# Shaping a minibinder for an Ead/Ea22-like protein

The target, an Ead/Ea22-like protein: MTNITELAQRARINAECGEHLSPAETMELVEALESEKRICATWRKTAKSTGEKLEKTQAKADIYDMLRDDYGLREKGVGLADFVDWQAKRIAELESRTVIVKLPPKIERNDADGWFMYNCARVGGGAAEWYNKALDDVGAELTAAGIKVEAE

The starting minibinder, 84 residues long: SNSIDELYAAARATDGLSPENRRLYRSLARVVLGYFRRFARMRLAQAGGDEFDDAMREIQQGAGMRAGLLRDLRRQLLESDRNN

Here is the predicted structure of the unmutated complex.
């Protein structure tokens, strides 16, 4: 790796003293700059490709998790906890982001007829209970991500 | 109409989200689908043979409710991306 920092420092000192780089030093700096530009372009391309691959891999993992969970209730929090930890690190990077998300109200039983209601339709108590638990955990995930949660 | 298909389609619908909100939405979708699957498995386990059609109706309704929740969350995150 060419020591471009030393070349840049020499160029700066020479300019401050009213001196010029030799033609050889000038070519060396140009070649180092072009090399650094190629390296940066390669890293940008690699980072983009890696990011796209990560997104596809996460989407596939989510689908596999959906299919695997269809047969059991045994995977308590292991993958979720890891994902929440990763999300917490992303929040620390966002600094002063201001995002508000509104969640629908929990499904409550209608006192008059004893049915749980969603959009003027009856729902079963089990459907309502697990929906309300999902709202709680969605709200917790949003809060952990630094997003303010409001009732809609 | 198959509300379960709608739910899984909503869970996969990440196009247009920023990288940060795409990851967040996938996490939210996983929570919603996790609770749906637990509900569906338990409801089917409780159903006798002659209750299967009723159980499936409840599961389809629960899927539709959750598809609506995910689509609303996605819409709000898309709006957040435009405003920030």

The site centres on a target helix bearing aromatic W130 and Y131, nonpolar L135, V138 and L142, and acidic D137 and E141. The target's strand around K102 and helical surface around L67 extend it. The binder faces this site mainly with helices 2 and 3.

Every structure and outcome here is computed, with nothing measured in a laboratory. Each round applies one or more swaps to the current lead, the best design so far, and only an improvement is carried forward.

## Round 1

Problem: Binder M42, in helix 2, rests against target W130. What happens when M42E puts a charge there?

Solution: Predicted binding is about the same, so the starting design remains the current lead. E42 still meets W130, while the binder shifts and its M65 leaves target V123. The ring may be content with glutamate's carbon stem.

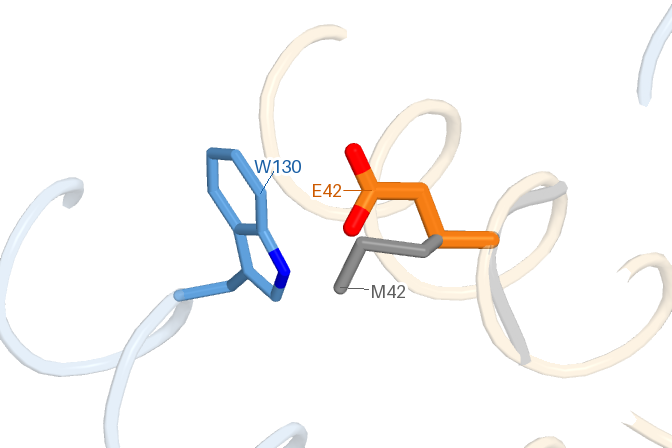
M42E beside target W130, with the old side chain in gray, the new in orange and target residues in blue. The close-ups each come from a single predicted structure, whose polar contacts are dashed; the text goes by what most predictions agree on, which may be fewer bonds.

## Round 2

Problem: Binder R23, in helix 2, touches target W86 and lies near the similarly charged target R90. What does reversing its charge with R23E do?

Solution: The variant is predicted to bind more weakly and is set aside. It cannot be placed reliably on the target, so no contacts explain why removing an apparent repulsion fails to help.

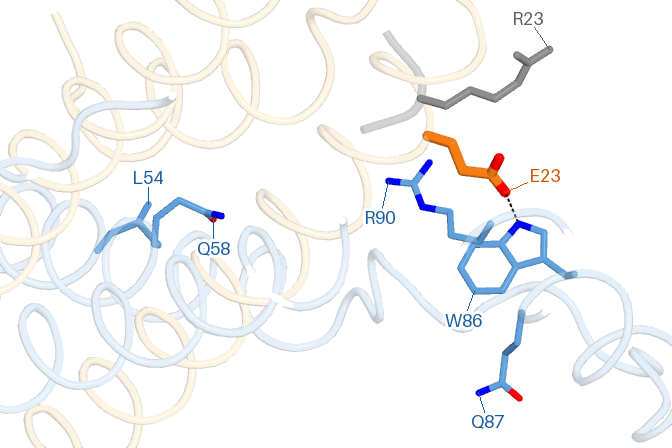
R23E with target L54, Q58, W86, Q87 and R90.

## Round 3

Problem: Suppose that same binder arginine, beside target W86 and R90, is simply trimmed. How does R23A fare?

Solution: Expected binding hardly changes, and the current lead stands. A23 has no lasting partner, and the binder moves, breaking the salt bridge from its E20 to target R90. The arginine looks dispensable, suggesting that round 2 suffers from the added glutamate.

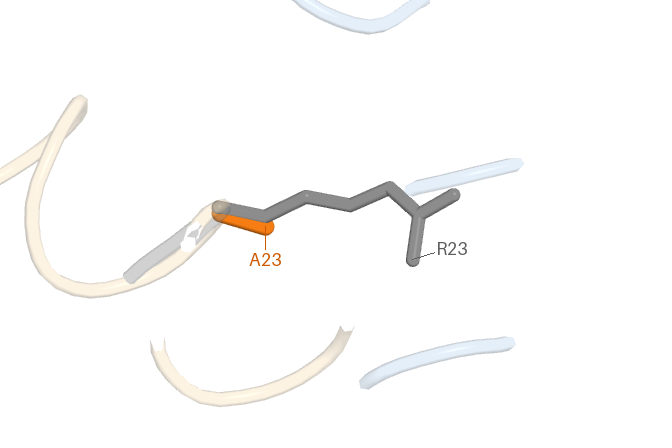
R23A, with no target residue near enough to be drawn.

## Round 4

Problem: Binder Y35, in helix 2, lies against target W130, K133, A134 and D137, hydrogen bonding to the last. Binder M65, in helix 3, meets target Y118, V123 and Y131. What follows from Y35N with M65I?

Solution: This design is predicted to bind more tightly and becomes the current lead. N35 hydrogen bonds to the W130 backbone and touches A134, while I65 keeps Y118 and Y131. As the binder resettles, its L24 gains target I147, its L28 loses target V138, and its E20 parts from target R90. A small polar residue may fit this helix better than a bulky ring, though neither swap can be credited alone.

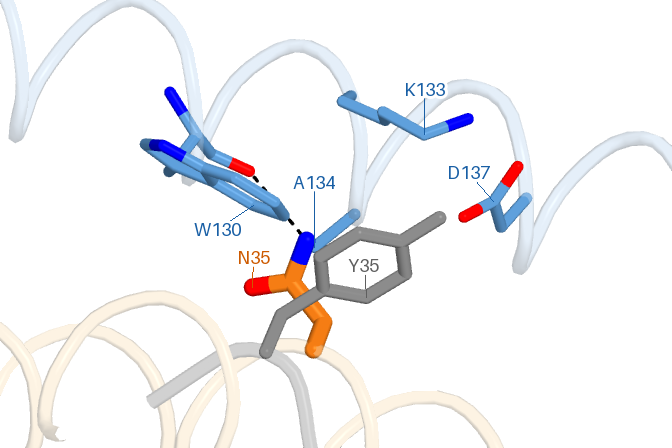
Y35N among target W130, K133, A134 and D137.

## Round 5

Problem: In helix 2, binder R23 now forms a salt bridge with target E93 while staying near target R90, and binder R30 sits near target R74. How do R23D and R30M change things?

Solution: Weaker binding is predicted, and both swaps are dropped. D23 touches target W86 and M30 finds target F83. Losing the bridge and placing an acid near E93 may outweigh the relief from positive neighbours, but R30M could also contribute.

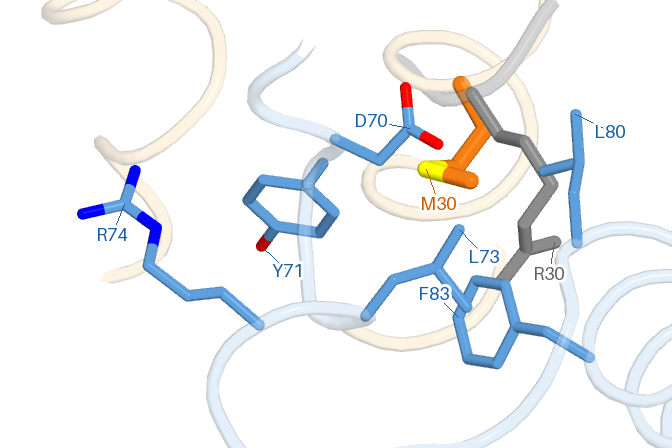
R30M with target D70, R74, F83 and their neighbours.

## Round 6

Problem: Binder R38, in helix 2, leans on target W130, and binder L69, in helix 3, nestles against target P104 and L135. What comes of R38E with L69Y?

Solution: The pair is predicted to bind far more weakly and is discarded. No dependable arrangement of the complex emerges. Tyrosine may be too large and polar for the leucine's niche, although the charge reversal could also be responsible.

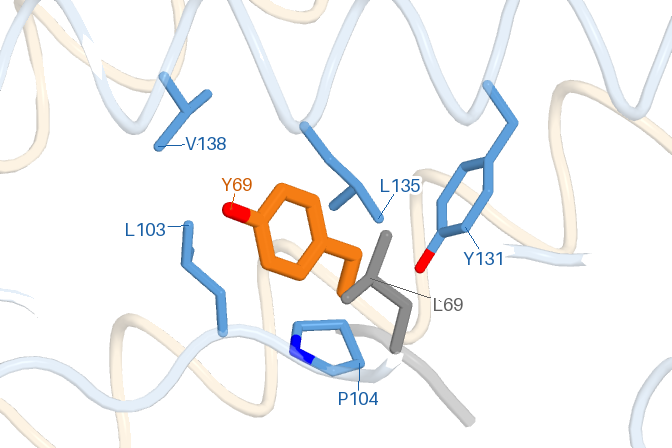
L69Y among target L103, P104, Y131, L135 and V138.

## Round 7

Problem: Along helix 2, binder R37 contacts target L67 and D70, and binder F39 contacts target A127 and W130. Where do R37M and F39I take the design?

Solution: Modelled binding weakens, so the current lead stays. M37 finds no stable partner, I39 keeps only W130, and in the shifted complex binder V31 leaves target E141. Arginine plausibly suits the acidic D70, and phenylalanine reaches farther than isoleucine, so either loss could matter.

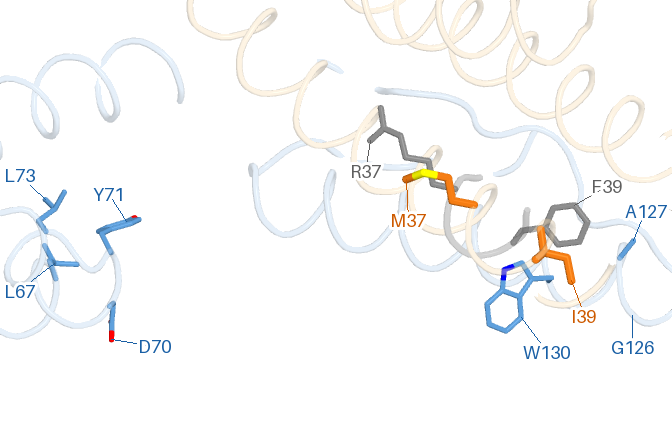
R37M and F39I with target residues including L67, D70, A127 and W130.

## Round 8

Problem: Binder A11, in helix 1, has no sustained contact with the target. What does the larger side chain of A11I bring?

Solution: The variant is predicted to bind about as tightly and is not adopted. The binder shifts, yet I11 remains without a regular partner. Added nonpolar bulk presumably earns little unless it covers target surface.

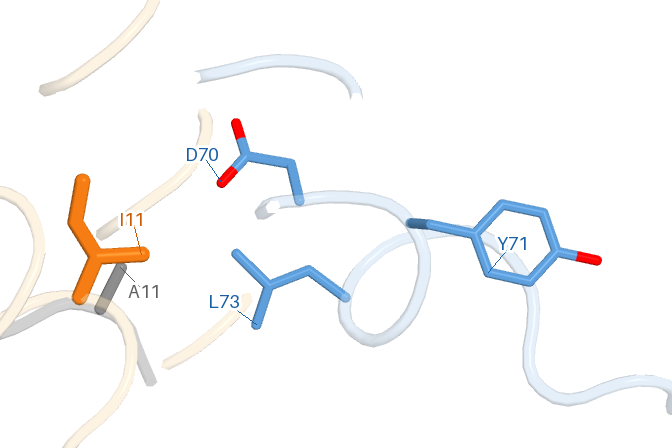
A11I with target D70, Y71 and L73.

## Round 9

Problem: Binder N35, in helix 2, hydrogen bonds to the target backbone at W130 and touches A134. Binder Q61, in helix 3, does likewise at target R122 and touches V123. What about N35P with Q61E?

Solution: The prediction is for weaker binding, and neither swap is kept. P35 meets W130 without the hydrogen bond, and E61 bonds to the backbone of target G124 instead. The binder repositions, gaining some packing, but its V31 loses target E141 and its R37 approaches positive target R74. Proline tends to distort helices, a likely cause that is not separated from Q61E.

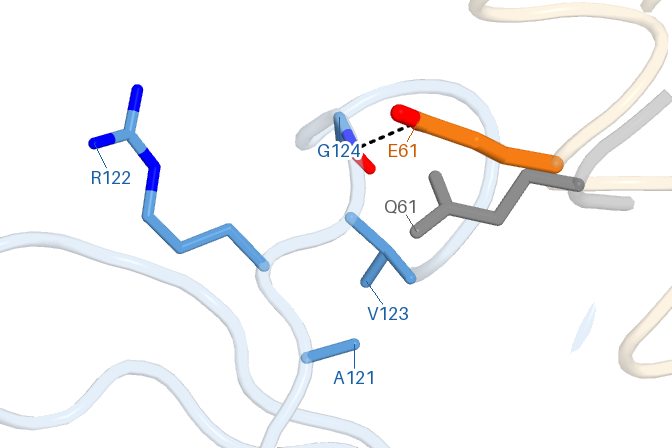
Q61E beside target A121, R122, V123 and G124.

## Round 10

Problem: In helix 3, binder L69 touches target P104 and L135, while binder Q76 lies along target K102 and hydrogen bonds to its backbone. What is the effect of L69E with Q76M?

Solution: Predicted binding is much weaker, and the variant is rejected. Its position on the target is uncertain. Burying a charge among nonpolar residues is usually costly, and methionine cannot reproduce glutamine's hydrogen bond, so both swaps are suspects.

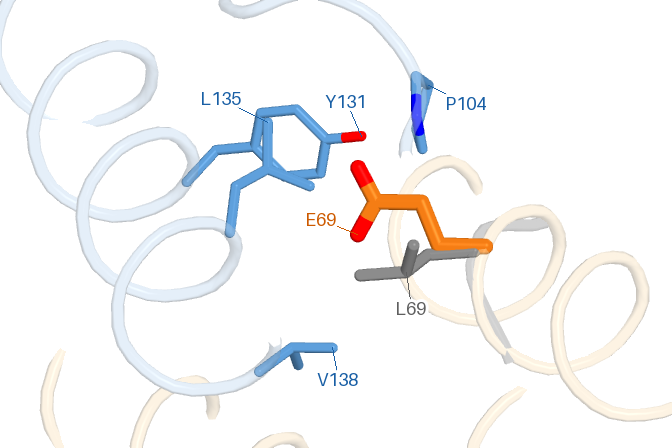
L69E, overlaid on the earlier complex, with target P104, Y131, L135 and V138.

## Round 11

Problem: Binder L28, in helix 2, sits against target E141 and L142, and binder L69 against target P104 and L135. How do L28F and L69I fare, given that both stay nonpolar?

Solution: This design is expected to bind far more weakly, and both leucines stay. No trustworthy complex is obtained. Shape may matter as well as greasiness, since phenylalanine adds bulk and isoleucine branches closer to the backbone.

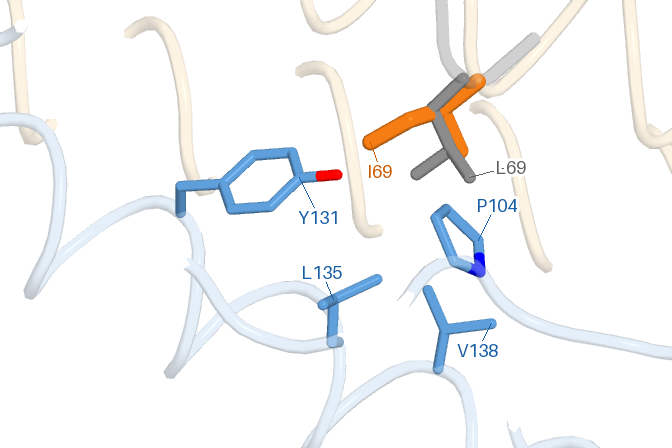
L69I among target P104, Y131, L135 and V138.

## Round 12

Problem: Binder L28 contacts target E141 and L142, and binder F52, in helix 3, contacts target K56 and K60. What results from L28S with F52Y?

Solution: The variant is predicted to bind more weakly and goes no further. S28 only grazes target V138, E141 and L142, and Y52 has no persistent contact. A shift brings binder I65 to target I107 and binder L73 to target V101, apparently too little to repay the lost packing.

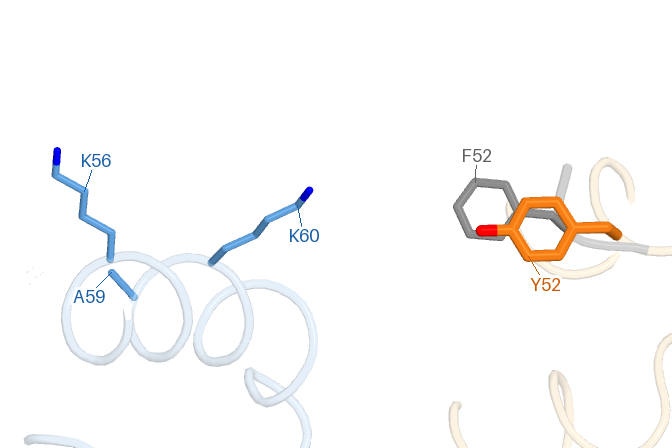
F52Y with target K56, A59 and K60.

## Round 13

Problem: Binder I65, in helix 3, lies against target Y118 and Y131. What happens when I65D offers those rings an acid?

Solution: Computed binding is essentially level, so I65 stays. D65 retains Y131, and the binder moves so that its E20 forms a salt bridge with target R97. The position may be exposed enough to tolerate charge, or the bridge may offset the loss of Y118.

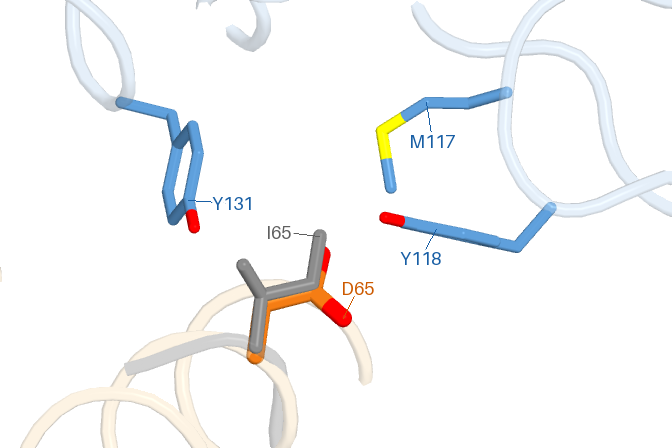
I65D with target M117, Y118 and Y131.

## Round 14

Problem: Binder A11, in helix 1, lacks a regular partner, whereas binder L28, in helix 2, meets target E141 and L142. What do A11Q and L28P do together?

Solution: Far weaker binding is predicted, and the pair is dropped. The binder has no reliable placement. Because position 11 tolerates isoleucine, suspicion falls on the proline, which removes the leucine's bulk and may kink helix 2.

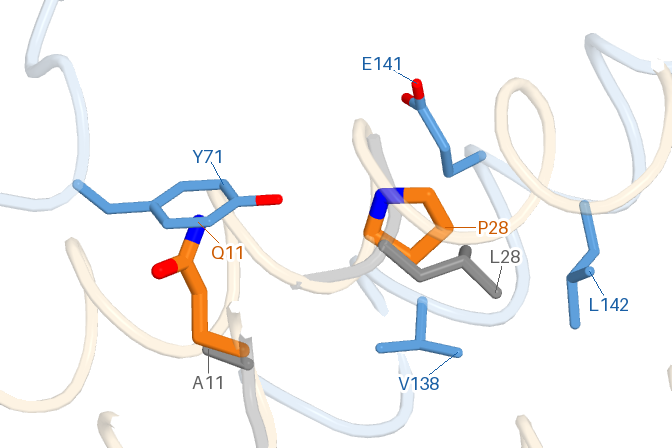
L28P and A11Q, overlaid on the earlier complex, with target Y71, V138, E141 and L142.

## Round 15

Problem: Binder V32, in helix 2, just brushes target V138, and binder G68, in helix 3, makes no consistent contact. V32I and G68A each add a carbon, but to what effect?

Solution: The design is predicted to bind more tightly, and both swaps join the current lead. I32 settles against V138, A68 lightly touches target Y118, and binder E20 gains a salt bridge to target R97. Isoleucine may fill a small gap while alanine steadies its helix, though their shares are unknown.

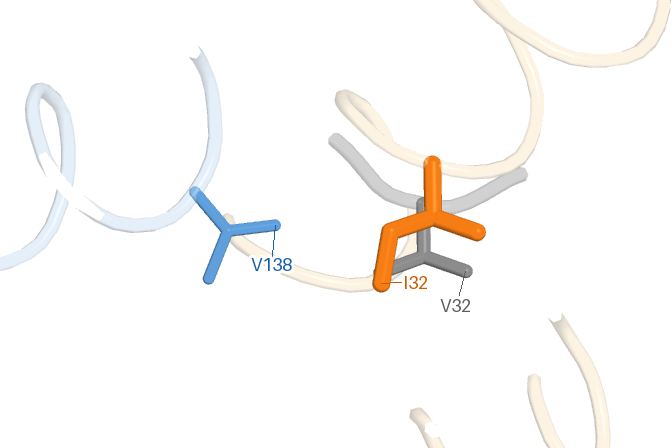
V32I beside target V138.

## Round 16

Problem: Binder S80, in helix 3, only skims target V99. What does S80I make of that nonpolar neighbour?

Solution: There is no clear change in predicted binding, and serine stays. I80 does rest against V99, but binder E20 loses target R97 and binder L24 loses target I147. The gain and losses may cancel.

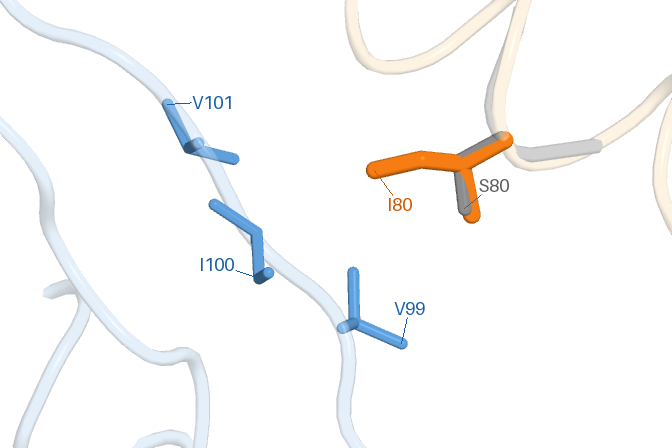
S80I with target V99, I100 and V101.

## Round 17

Problem: Binder V31, in helix 2, touches target D137 and E141, and binder L69 now contacts target P104, Y131 and L135. How does V31M with L69R turn out?

Solution: It is modelled to bind much more weakly, leaving the current lead in place. The complex is too uncertain to read contacts from. A long, charged arginine probably fits the leucine's niche poorly, in keeping with the other replacements there, but V31M may share the blame.

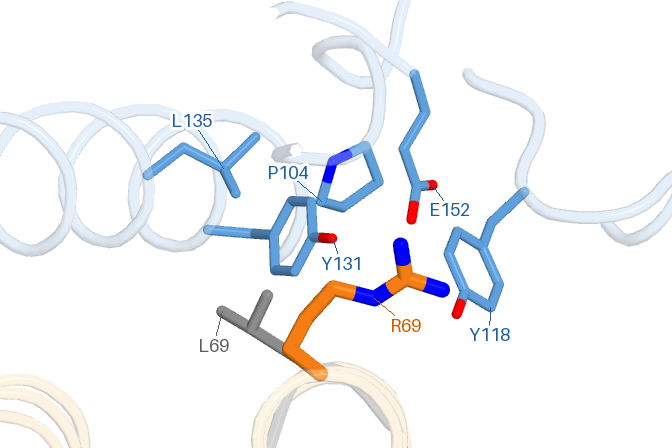
L69R, overlaid on the earlier complex, with target P104, Y118, Y131, L135 and E152.

## Round 18

Problem: Binder R66, in helix 3, lies against target Y131. What happens when R66M removes the charge but keeps a flexible chain?

Solution: Tighter binding is predicted, and this single swap enters the current lead. Binder M66 touches both target W130 and Y131. Binder V31 and L73 gain target V138, binder N35 moves its hydrogen bond from the W130 backbone to target D137, and binder E58 loses its packing against target A127. Methionine likely suits the aromatic pair because it covers the rings without burying a charge.

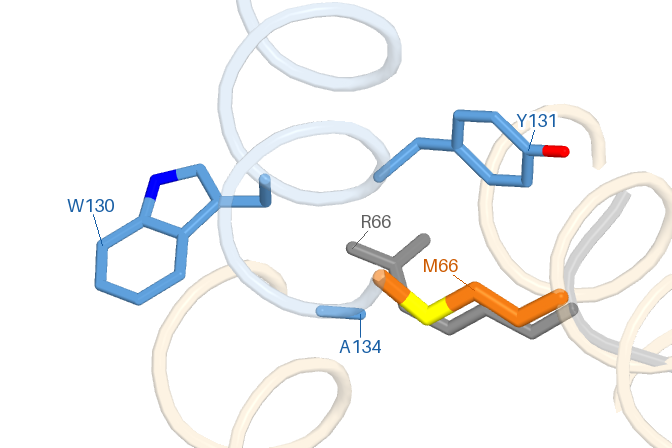
R66M with target W130, Y131 and A134.

## Round 19

Problem: Binder I4, in helix 1, touches the target's own M66. What does the large ring of I4W do there?

Solution: Predicted binding is much as before, and the swap is not kept. The binder shifts and W4 holds no lasting contact, suggesting that this part of the interface contributes little.

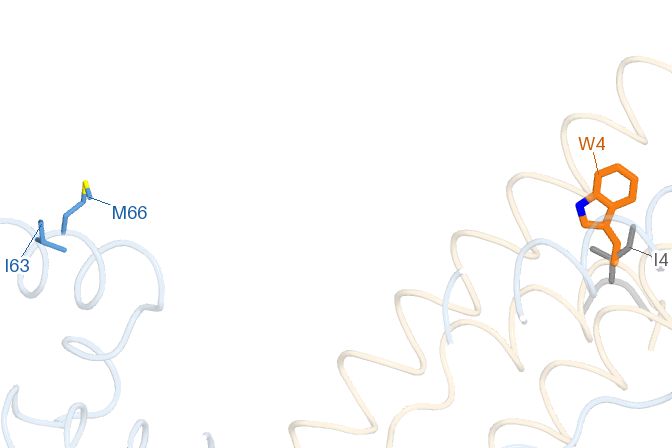
I4W with target I63 and M66.

## What the target wants

The best design comes from round 18 and carries V32I, Y35N, M65I, R66M and G68A. It is predicted to bind far more tightly than the start, with a confidently modelled interface.

Its sequence: SNSIDELYAAARATDGLSPENRRLYRSLARVILGNFRRFARMRLAQAGGDEFDDAMREIQQGAGIMAALLRDLRRQLLESDRNN

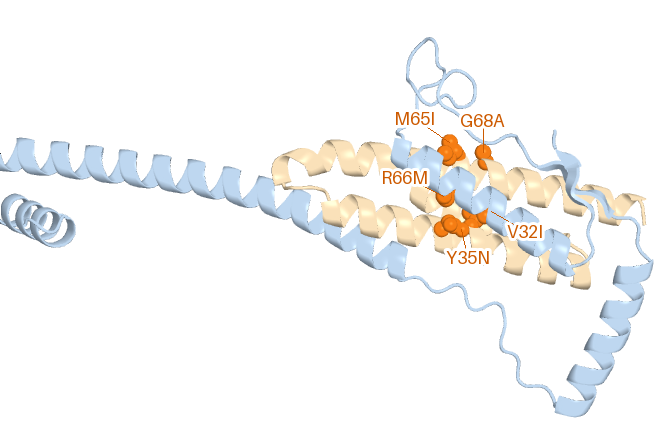
The whole final complex, with the target in pale blue, the binder in pale orange and side chains that differ from the start as orange spheres.

The predictions favor well-fitted nonpolar side chains along the target helix from W130 to L142. The clearest case is methionine at binder position 66, against target W130 and Y131. They also favor keeping binder L69 against target P104, Y131 and L135, and binder L28 against target E141 and L142. Every replacement of either leucine comes with weaker predicted binding, although always alongside another swap.

Paired swaps likewise support binder I32 against target V138, a small A68, and a compact, polar N35 near target D137. Binder F39 beside target W130, R37 paired with target D70, and F52 beside target K60 appear worth retaining. So do binder Q61 and Q76, whose hydrogen bonds reach the target backbone.

The predictions discourage acids at binder position 23, prolines within helix 2, and changes of shape or charge at the two leucines. Binder positions 4, 11, 42, 65 and 80 accept the single swaps tried without clear gain, so extra bulk or a fresh contact is no guarantee of tighter predicted binding.